# Side-chain choices in a minibinder for peptide deformylase

The site on peptide deformylase poses a mixed chemical problem: acidic side chains lie among hydrophobic patches on its strands, loops and helices. A binder has to cover greasy surface while accommodating the charges beside it. This one is an 83-residue helical minibinder.

Target sequence: MAQLNIRTEHDPALRKKSRPVTEITQRIRTLLDDMLETMRAADGVGLAAPQVGVLRRIVVIEVTPGEVLELINPKILAQSGEMTGLEGCLSVPGKQGVVKRPSFVRVEALDRNGVMQTYEGTELLARCLCHEIDHLDGILYTDKAEKIIYPDEDGEYSEDDET

Starting binder: SANHTPEERADMRRQYDAYYAELLRKYQSLYDAEHARLRAEAEARGLTGEDERALRELREKQRRKARRLAFMMAPGLRYELEQ

Folding the sequences together gives this model.
């Protein structure tokens, strides 16, 4: 497994539409492994292939430790509700955005073995699914943010700072 | 905000605080389970002083991540208060 280089927001690759995977090869499985390692090393909960310079419709997500979702050619089948929260992105360091998302999504995608899976997400998983699938279409959360927040240098939130 | 009375803002703040605390407990519990599993694996092969140091550093990283995730998921409610 290898750590990949994460592209930042001015990289043109982040604005391109990723192409579907037509054959799940060993190279695709190796990419999934490398993306997971890269995401974990950067302390993220999701990563899309364009963020590492690969324009394929591939996403990895781990919102719960040890529960990894590997999504190839993901498609949102249904969405409902609404929730507002902060999003950050490994490709947009130093910023967070207030983003409104569906509170429920249903997604279908192939896993690494080419088996179609259906996932239903709420809370952080719903947000992460929408965020990562947007990357596959060249969409960054900053396009959808109602407000941009710049965290302090240590990135730590204090309740006293909010009063 | 102009859209809320002071009493309404106070109640929404209490809801925010309660939701943040709930999320923090949830994420901390998940990371506590991960930490316990990794400690058990180290113990099975003979826990060293270096293992103990690594596990302490992991615990601190996990606590920071739990706070960050709870903060990111809860502020939507806080920003609705400020509308």
């Amino acid at each position: 497994m290898a750590q990949l280089n994460i592209r930042t927001e001015h990289d043109p690759a982040l604005r391109k539409k990723s192409r579907p995977v037509t054959e799940i090869t060993q190279r695709i499985r190796t990419l999934l492994d490398d993306m997971l390692e890269t995401m974990r090393a950067a302390d993220g909960v999701g990563l899309a292939a364009p963020q590492v310079g690969v324009l394929r419709r591939i996403v990895v997500i781990e919102v719960t430790p040890g529960e990894v979702l590997e999504l190839i050619n993901p498609k949102i089948l249904a969405q409902s509700g609404e929730m507002t929260g902060l999003e950050g992105c490994l490709s947009v360091p130093g910023k967070q955005g207030v983003v409104k998302r569906p509170s429920f999504v249903r997604v279908e995608a192939l896993d690494r073995n080419g088996v179609m899976q259906t996932y239903e997400g709420t809370e952080l998983l719903a947000r992460c699914l929408c965020h990562e699938i947007d990357h596959l279409d060249g969409i960054l959360y900053t396009d959808k943010a109602e407000k941009i927040i710049y965290p302090d240098e240590d990135g730590e939130y204090s309740e006293d700072d909010e009063t | 905000s102009a859209n809320h009375t002071p009493e309404e803002r106070a109640d929404m703040r209490r809801q925010y605080d309660a939701y943040y605390a709930e999320l923090l407990r949830k994420y901390q519990s998940l990371y506590d389970a991960e930490h316990a599993r990794l400690r058990a694996e180290a113990e099975a092969r003979g826990l060293t002083g270096e293992d103990e140091r690594a596990l302490r550093e992991l615990r601190e990283k996990q606590r920071r991540k739990a706070r960050r995730l709870a903060f990111m998921m809860a502020p939507g409610l806080r920003y609705e208060l400020e509308q």

All structures and binding effects here are model predictions, not experimental findings. Each trial makes replacements in the binder and is compared with the reference, the best design so far.

## 1. D17A

What D17A does to predicted binding is strengthen it. Asp17, on the binder's first helix, sits near the target's Glu159, whereas alanine makes no steady contact. Relief of like-charge repulsion probably explains the gain, though the pose also shifts and the binder's Tyr79 leaves the target's Lys147. This design becomes the reference.

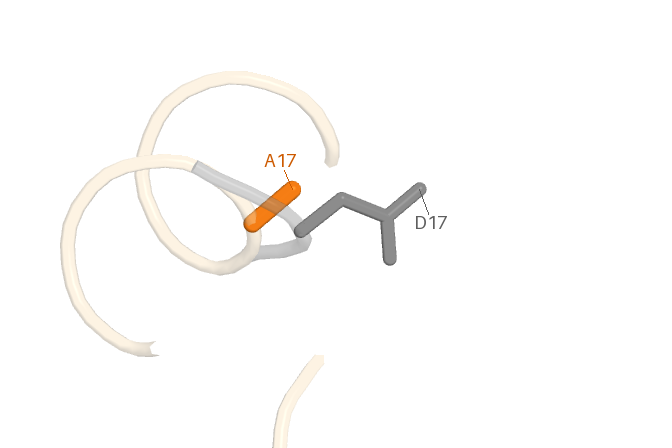
D17A, with no target residue near enough to draw; close-ups show old side chains in gray, new ones in orange and target residues in blue. Each close-up shows one of several predicted models, with close polar atoms joined by dashes; only those that persist from model to model count as bonds in the text.

## 2. Y79Q

With Y79Q, modelled binding weakens. Neither tyrosine nor glutamine at this second-helix position holds a steady target contact. The pose shifts, but the contacts do not explain the loss. Tyr79 stays.

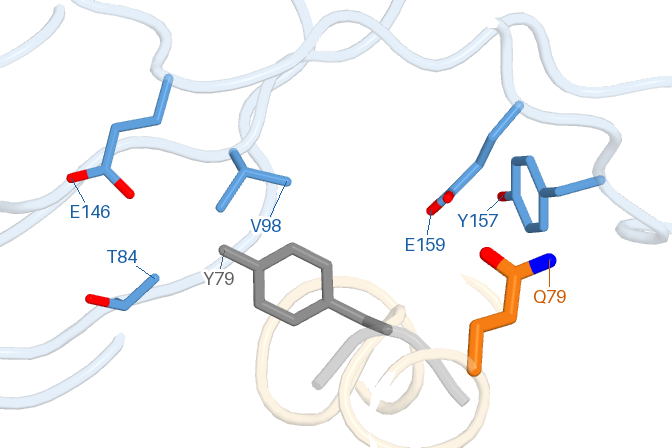
Y79Q with the target's Thr84, Val98, Glu146, Tyr157 and Glu159.

## 3. Y27M

The model says Y27M greatly weakens the interface. Tyr27, on the first helix, rests against the target's Leu124, and with methionine no reliable pose emerges. A flexible chain may be a poor substitute for the broad, rigid ring, which is retained.

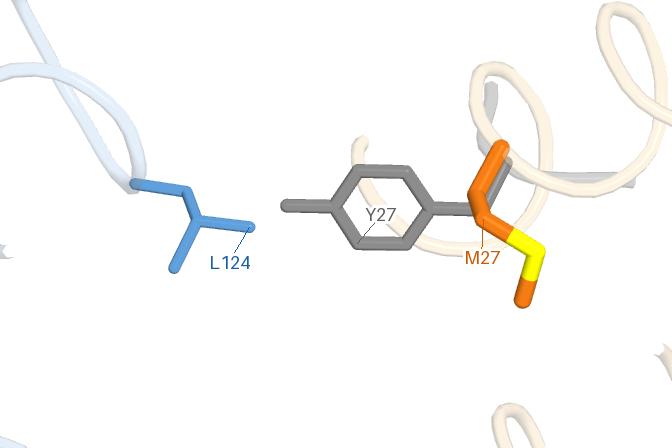
Y27M, overlaid on the earlier pose, with the target's Leu124.

## 4. L23Y+Y27L

As far as predicted binding goes, L23Y+Y27L is strongly detrimental. The binder's Leu23 only grazes the target's Glu123, while Tyr27 covers the target's Leu124. The variant has no dependable pose and is dropped. Losing the ring at 27 would fit the previous trial, but Tyr23 may contribute too.

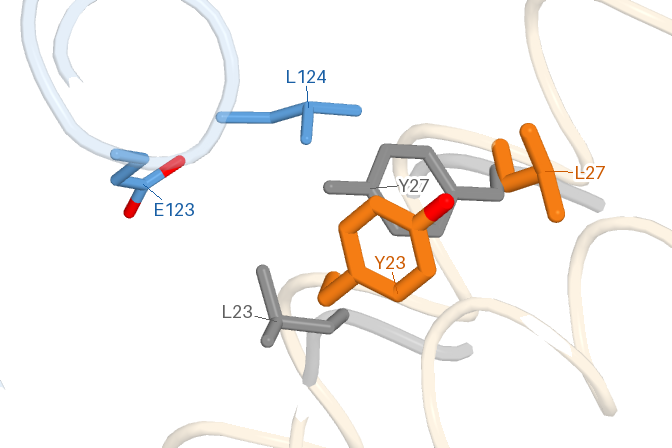
L23Y+Y27L, overlaid on the earlier pose, with the target's Glu123 and Leu124.

## 5. E34L

The predicted binding outlook for E34L is strongly negative. Glu34, on the first helix, lies against Pro65 in a target loop. Leucine might seem a natural partner for proline, yet the model cannot place this variant with confidence. The position may need a polar tip, and Glu34 stays.

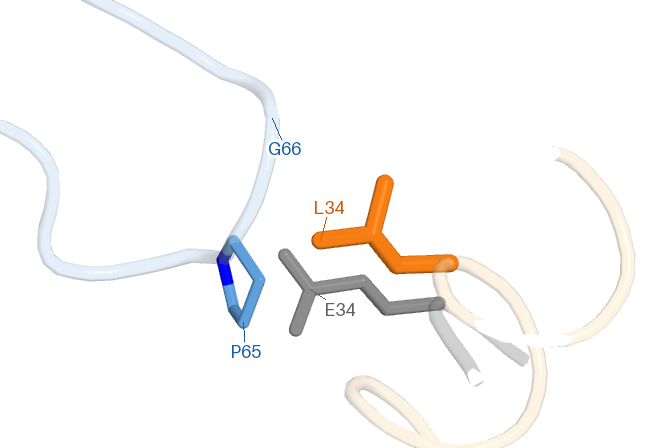
E34L with the target's Pro65 and Gly66.

## 6. M73E

What M73E does to computed binding is weaken it sharply. Met73, on the second helix, nestles against the target's Glu123 and Leu124. Glutamate still touches Leu124 and hydrogen-bonds to its backbone, but brings a negative charge close to Glu123, probably at considerable cost. As the pose shifts, the binder's Lys65 and Arg68 lose their salt bridges to the target's Asp43, although Lys61 gains one. Met73 is kept.

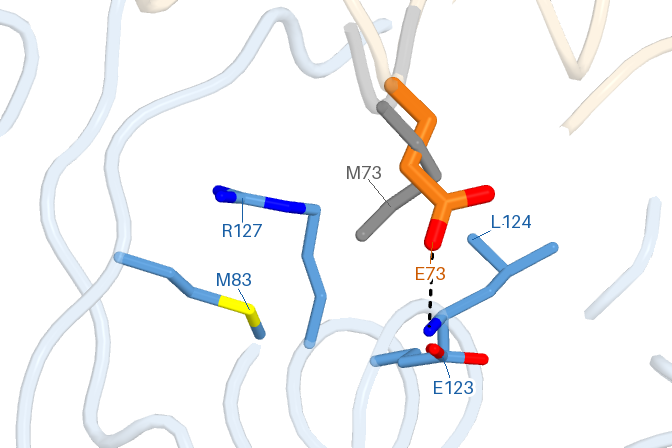
M73E with the target's Met83, Glu123, Leu124 and Arg127.

## 7. Y19W

With Y19W, predicted binding falls steeply. Tyr19, on the first helix, just brushes the target's Glu123, and tryptophan finds no steady contact. The pose moves, again breaking the salt bridges from the binder's Lys65 and Arg68 to the target's Asp43. Extra bulk at the periphery may therefore disturb distant contacts. Tyr19 remains.

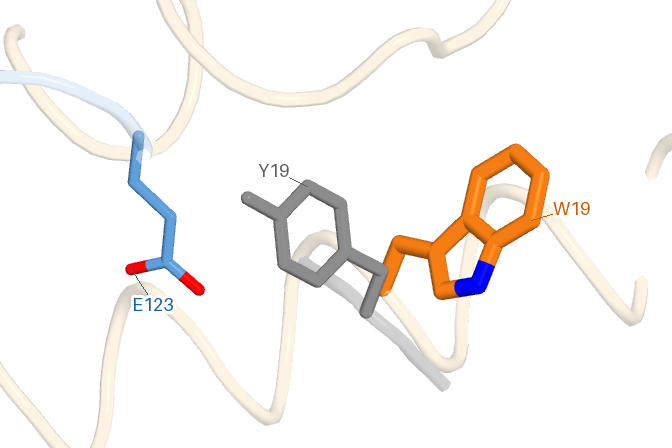
Y19W with the target's Glu123.

## 8. L30M+E34Q

The model says L30M+E34Q strengthens the interface. On the first helix, Met30 keeps leucine's contacts with the target's Thr64 and Pro65 and also reaches Val63. Gln34 stays against Pro65, polar but now uncharged. In the shifted pose, the binder's Lys65 gains a hydrogen bond to the backbone of the target's Asp43. Longer reach and reduced negative charge could both help, but their effects cannot be separated. Both enter the reference.

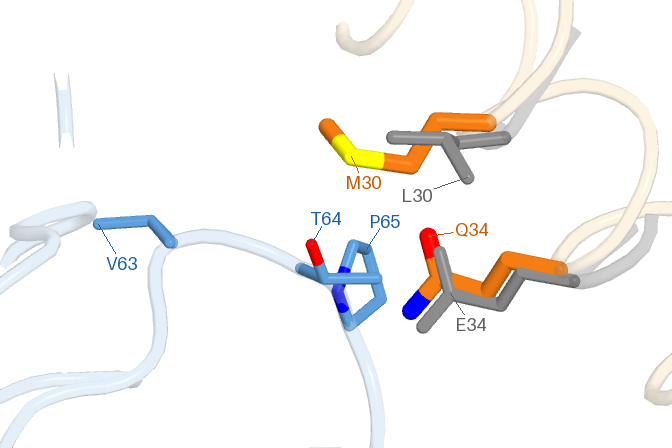
L30M+E34Q with the target's Val63, Thr64 and Pro65.

## 9. R37A+M72L

For predicted binding, R37A+M72L is highly detrimental, leaving no reliable pose. The binder's Arg37 has only a glancing contact with the target's Pro65. Met72, on the second helix, lies against the target's Leu86 and Glu87 and forms a backbone-to-backbone hydrogen bond with Leu86. Branched leucine may fit poorly so close to the strand, though losing Arg37 could also matter. Neither replacement is kept.

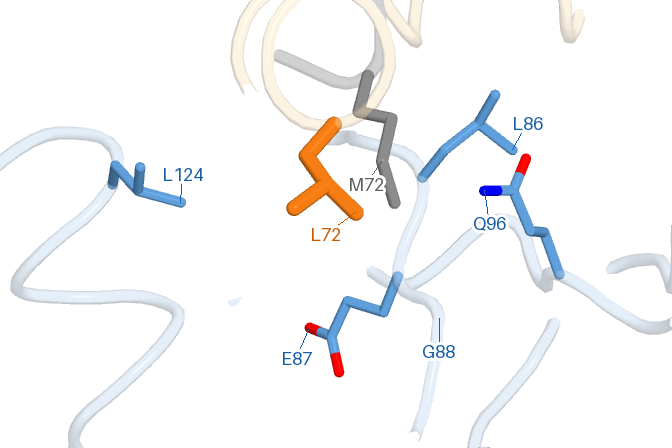
M72L with the target's Leu86, Glu87, Gly88, Gln96 and Leu124.

## 10. L69F+E82R

The modelled binding outlook for L69F+E82R is negative. On the second helix, Phe69 keeps leucine's contact with the target's Leu124 and adds Val45, while Arg82 gives up glutamate's salt bridge to the target's Lys147. The binder's Arg78 gains a salt bridge to the target's Glu156, but its Lys65 loses all hold on the target's Asp43. That loss may outweigh the added packing. Either replacement could be responsible, and both are dropped.

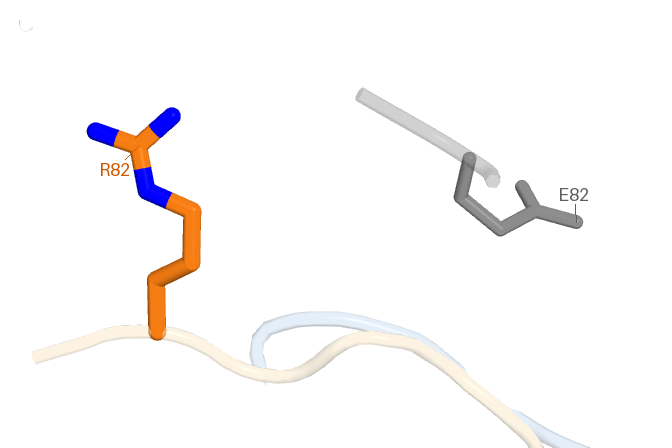
E82R, with the old binder overlaid on the new pose and no target residue near enough to draw.

## 11. L23I+M72R

What L23I+M72R does to predicted binding is weaken it severely, and no credible pose remains. The binder's Leu23 is marginal to the interface, whereas arginine at 72 introduces a charge where methionine meets the target's Leu86 and Glu87. As in trial 9, suspicion falls on losing Met72, but neither trial isolates it. The reference stands.

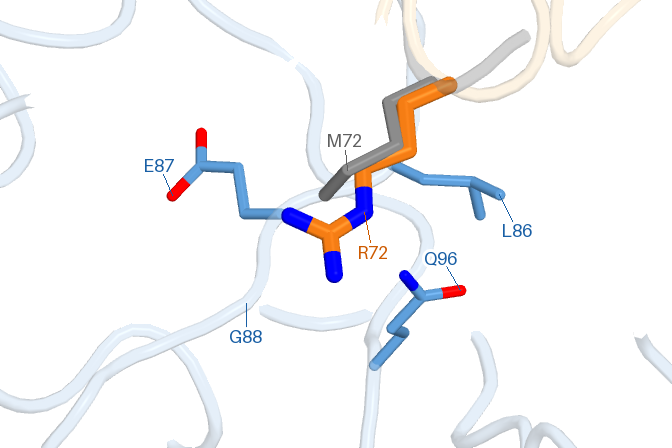
M72R, overlaid on the earlier pose, with the target's Leu86, Glu87, Gly88 and Gln96.

## 12. Y31K

With Y31K, computed binding deteriorates sharply. Tyr31, on the first helix, lies against the target's Pro65, and the lysine variant cannot be confidently placed. Aromatic faces suit proline rings, a pairing that a flexible, charged chain probably cannot reproduce. Tyr31 stays.

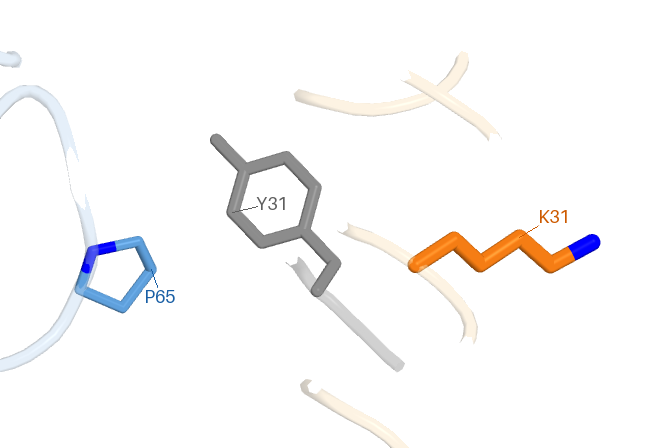
Y31K, overlaid on the earlier pose, with the target's Pro65.

## 13. E82H+Q83N

The model says E82H+Q83N leaves the interface about as strong as before. At the binder's tail, His82 trades the salt bridge with the target's Lys147 for faint contact with Thr84 and Lys100. Binder position 83 has no steady contact either way. That salt bridge therefore looks dispensable. The reference is unchanged.

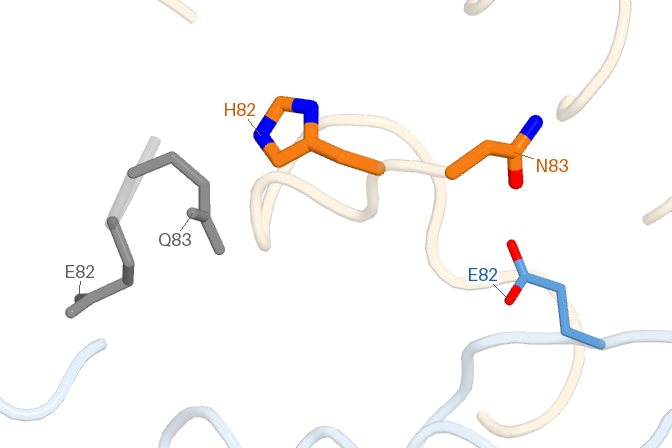
E82H+Q83N, with the old binder overlaid on the new pose, beside the target's own Glu82.

## 14. L81M

As far as modelled binding goes, L81M is roughly neutral. Leu81, late in the second helix, has no steady target contact, while methionine reaches the target's Val98 and Glu146. The added packing brings no clear benefit, so leucine stays.

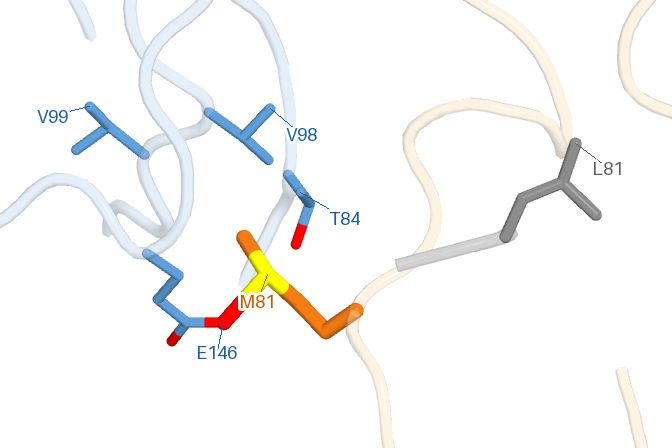
L81M with the target's Thr84, Val98, Val99 and Glu146.

## 15. P75Y

The predicted binding outlook for P75Y is positive. Pro75, on the second helix, touches the target's Gly85 and Leu86. Tyrosine spans Leu86 and Val98 and hydrogen-bonds to the target's Lys147. The pose shifts, the binder's Met72 reaches the target's Gln96, and the binder's Lys65 and Tyr79 gain hydrogen bonds to the target's Gly44 backbone and Glu146, respectively. The larger ring plausibly covers these hydrophobic strand residues better. This becomes the reference.

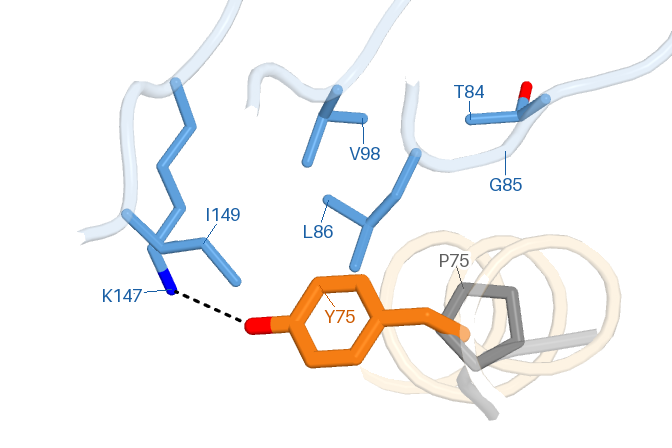
P75Y with the target's Thr84, Gly85, Leu86, Val98, Lys147 and Ile149.

## 16. Y75F

What Y75F does to predicted binding is leave it essentially as is. Phenylalanine keeps the packing against the target's Leu86 and Val98 without the hydrogen bond to Lys147. The binder's Gly76 gains a backbone hydrogen bond with the target's Thr84, while its Lys65 loses the one to Gly44. The ring seems to matter more than the hydroxyl. Tyr75 is retained.

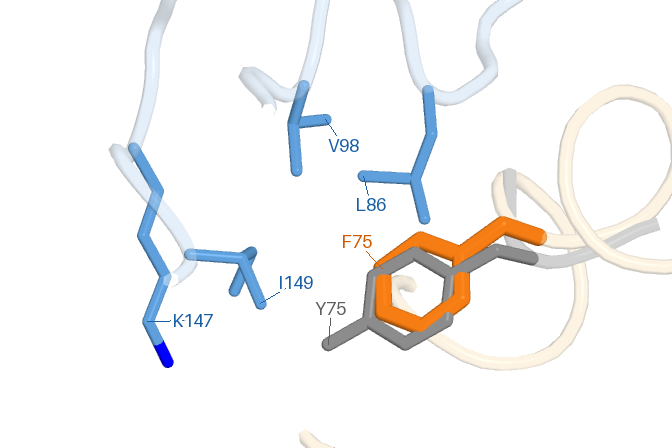
Y75F with the target's Leu86, Val98, Lys147 and Ile149.

## 17. K26S+Y75R

With K26S+Y75R, modelled binding weakens greatly and no trustworthy pose is found. Serine is too short and uncharged to replace the first-helix salt bridge from Lys26 to the target's Glu123. Arginine at 75 swaps the ring over the target's Leu86 and Val98 for a positive charge near Lys147. Either could be damaging, and neither is kept.

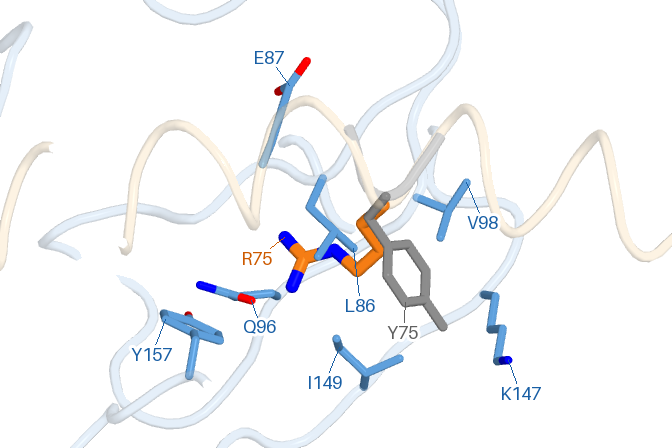
Y75R, overlaid on the earlier pose, with the target's Leu86, Glu87, Gln96, Val98, Lys147, Ile149 and Tyr157.

## The resulting design

The best design, from trial 15, carries D17A+L30M+E34Q+P75Y. It is predicted to bind far better than the start, with a confidently modelled interface.

Final binder: SANHTPEERADMRRQYAAYYAELLRKYQSMYDAQHARLRAEAEARGLTGEDERALRELREKQRRKARRLAFMMAYGLRYELEQ

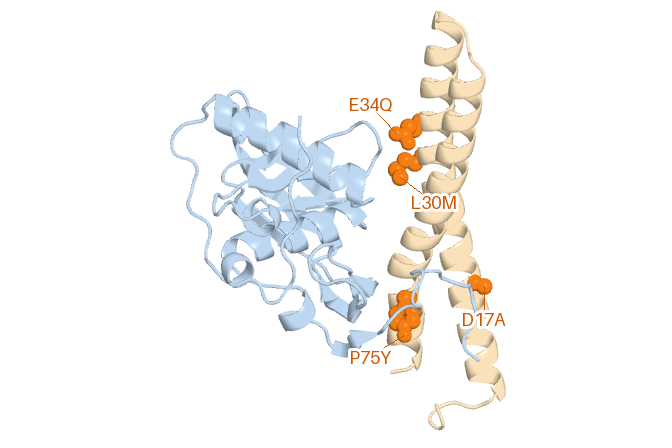
The final complex, with the target in pale blue, the binder in pale orange and side chains that differ from the start as orange spheres.

## What this target wants

The predictions favor aromatic rings at binder positions 27, 31 and 75, against the target's Leu124, Pro65 and Leu86–Val98 patch, respectively. Tyrosine and phenylalanine serve about equally at 75. They also favor uncharged Met73 beside the target's Glu123 and Leu124, and Met30 together with polar Gln34 along the target's Val63–Pro65 loop. The binder's Met72, close against the target's Leu86, is best kept, although it is only replaced alongside other residues.

Around this packing, the favored design sets Lys61, Lys65 and Arg68 against the target's Asp43, and Lys26 against its Glu123. The binder's Leu69 adds contact with the target's Leu124, and Phe71 with Leu86 and Tyr157. Its Tyr79 and Glu80 extend the interface to the target's Thr84, Val98, Lys100 and Glu146.

The predictions disfavor acids near the target's Glu123 or Glu159, tryptophan at binder position 19, leucine at 34, glutamine at 79, and flexible chains in place of the interface rings. An added contact is not enough by itself, particularly when the salt bridges to the target's Asp43 loosen in exchange.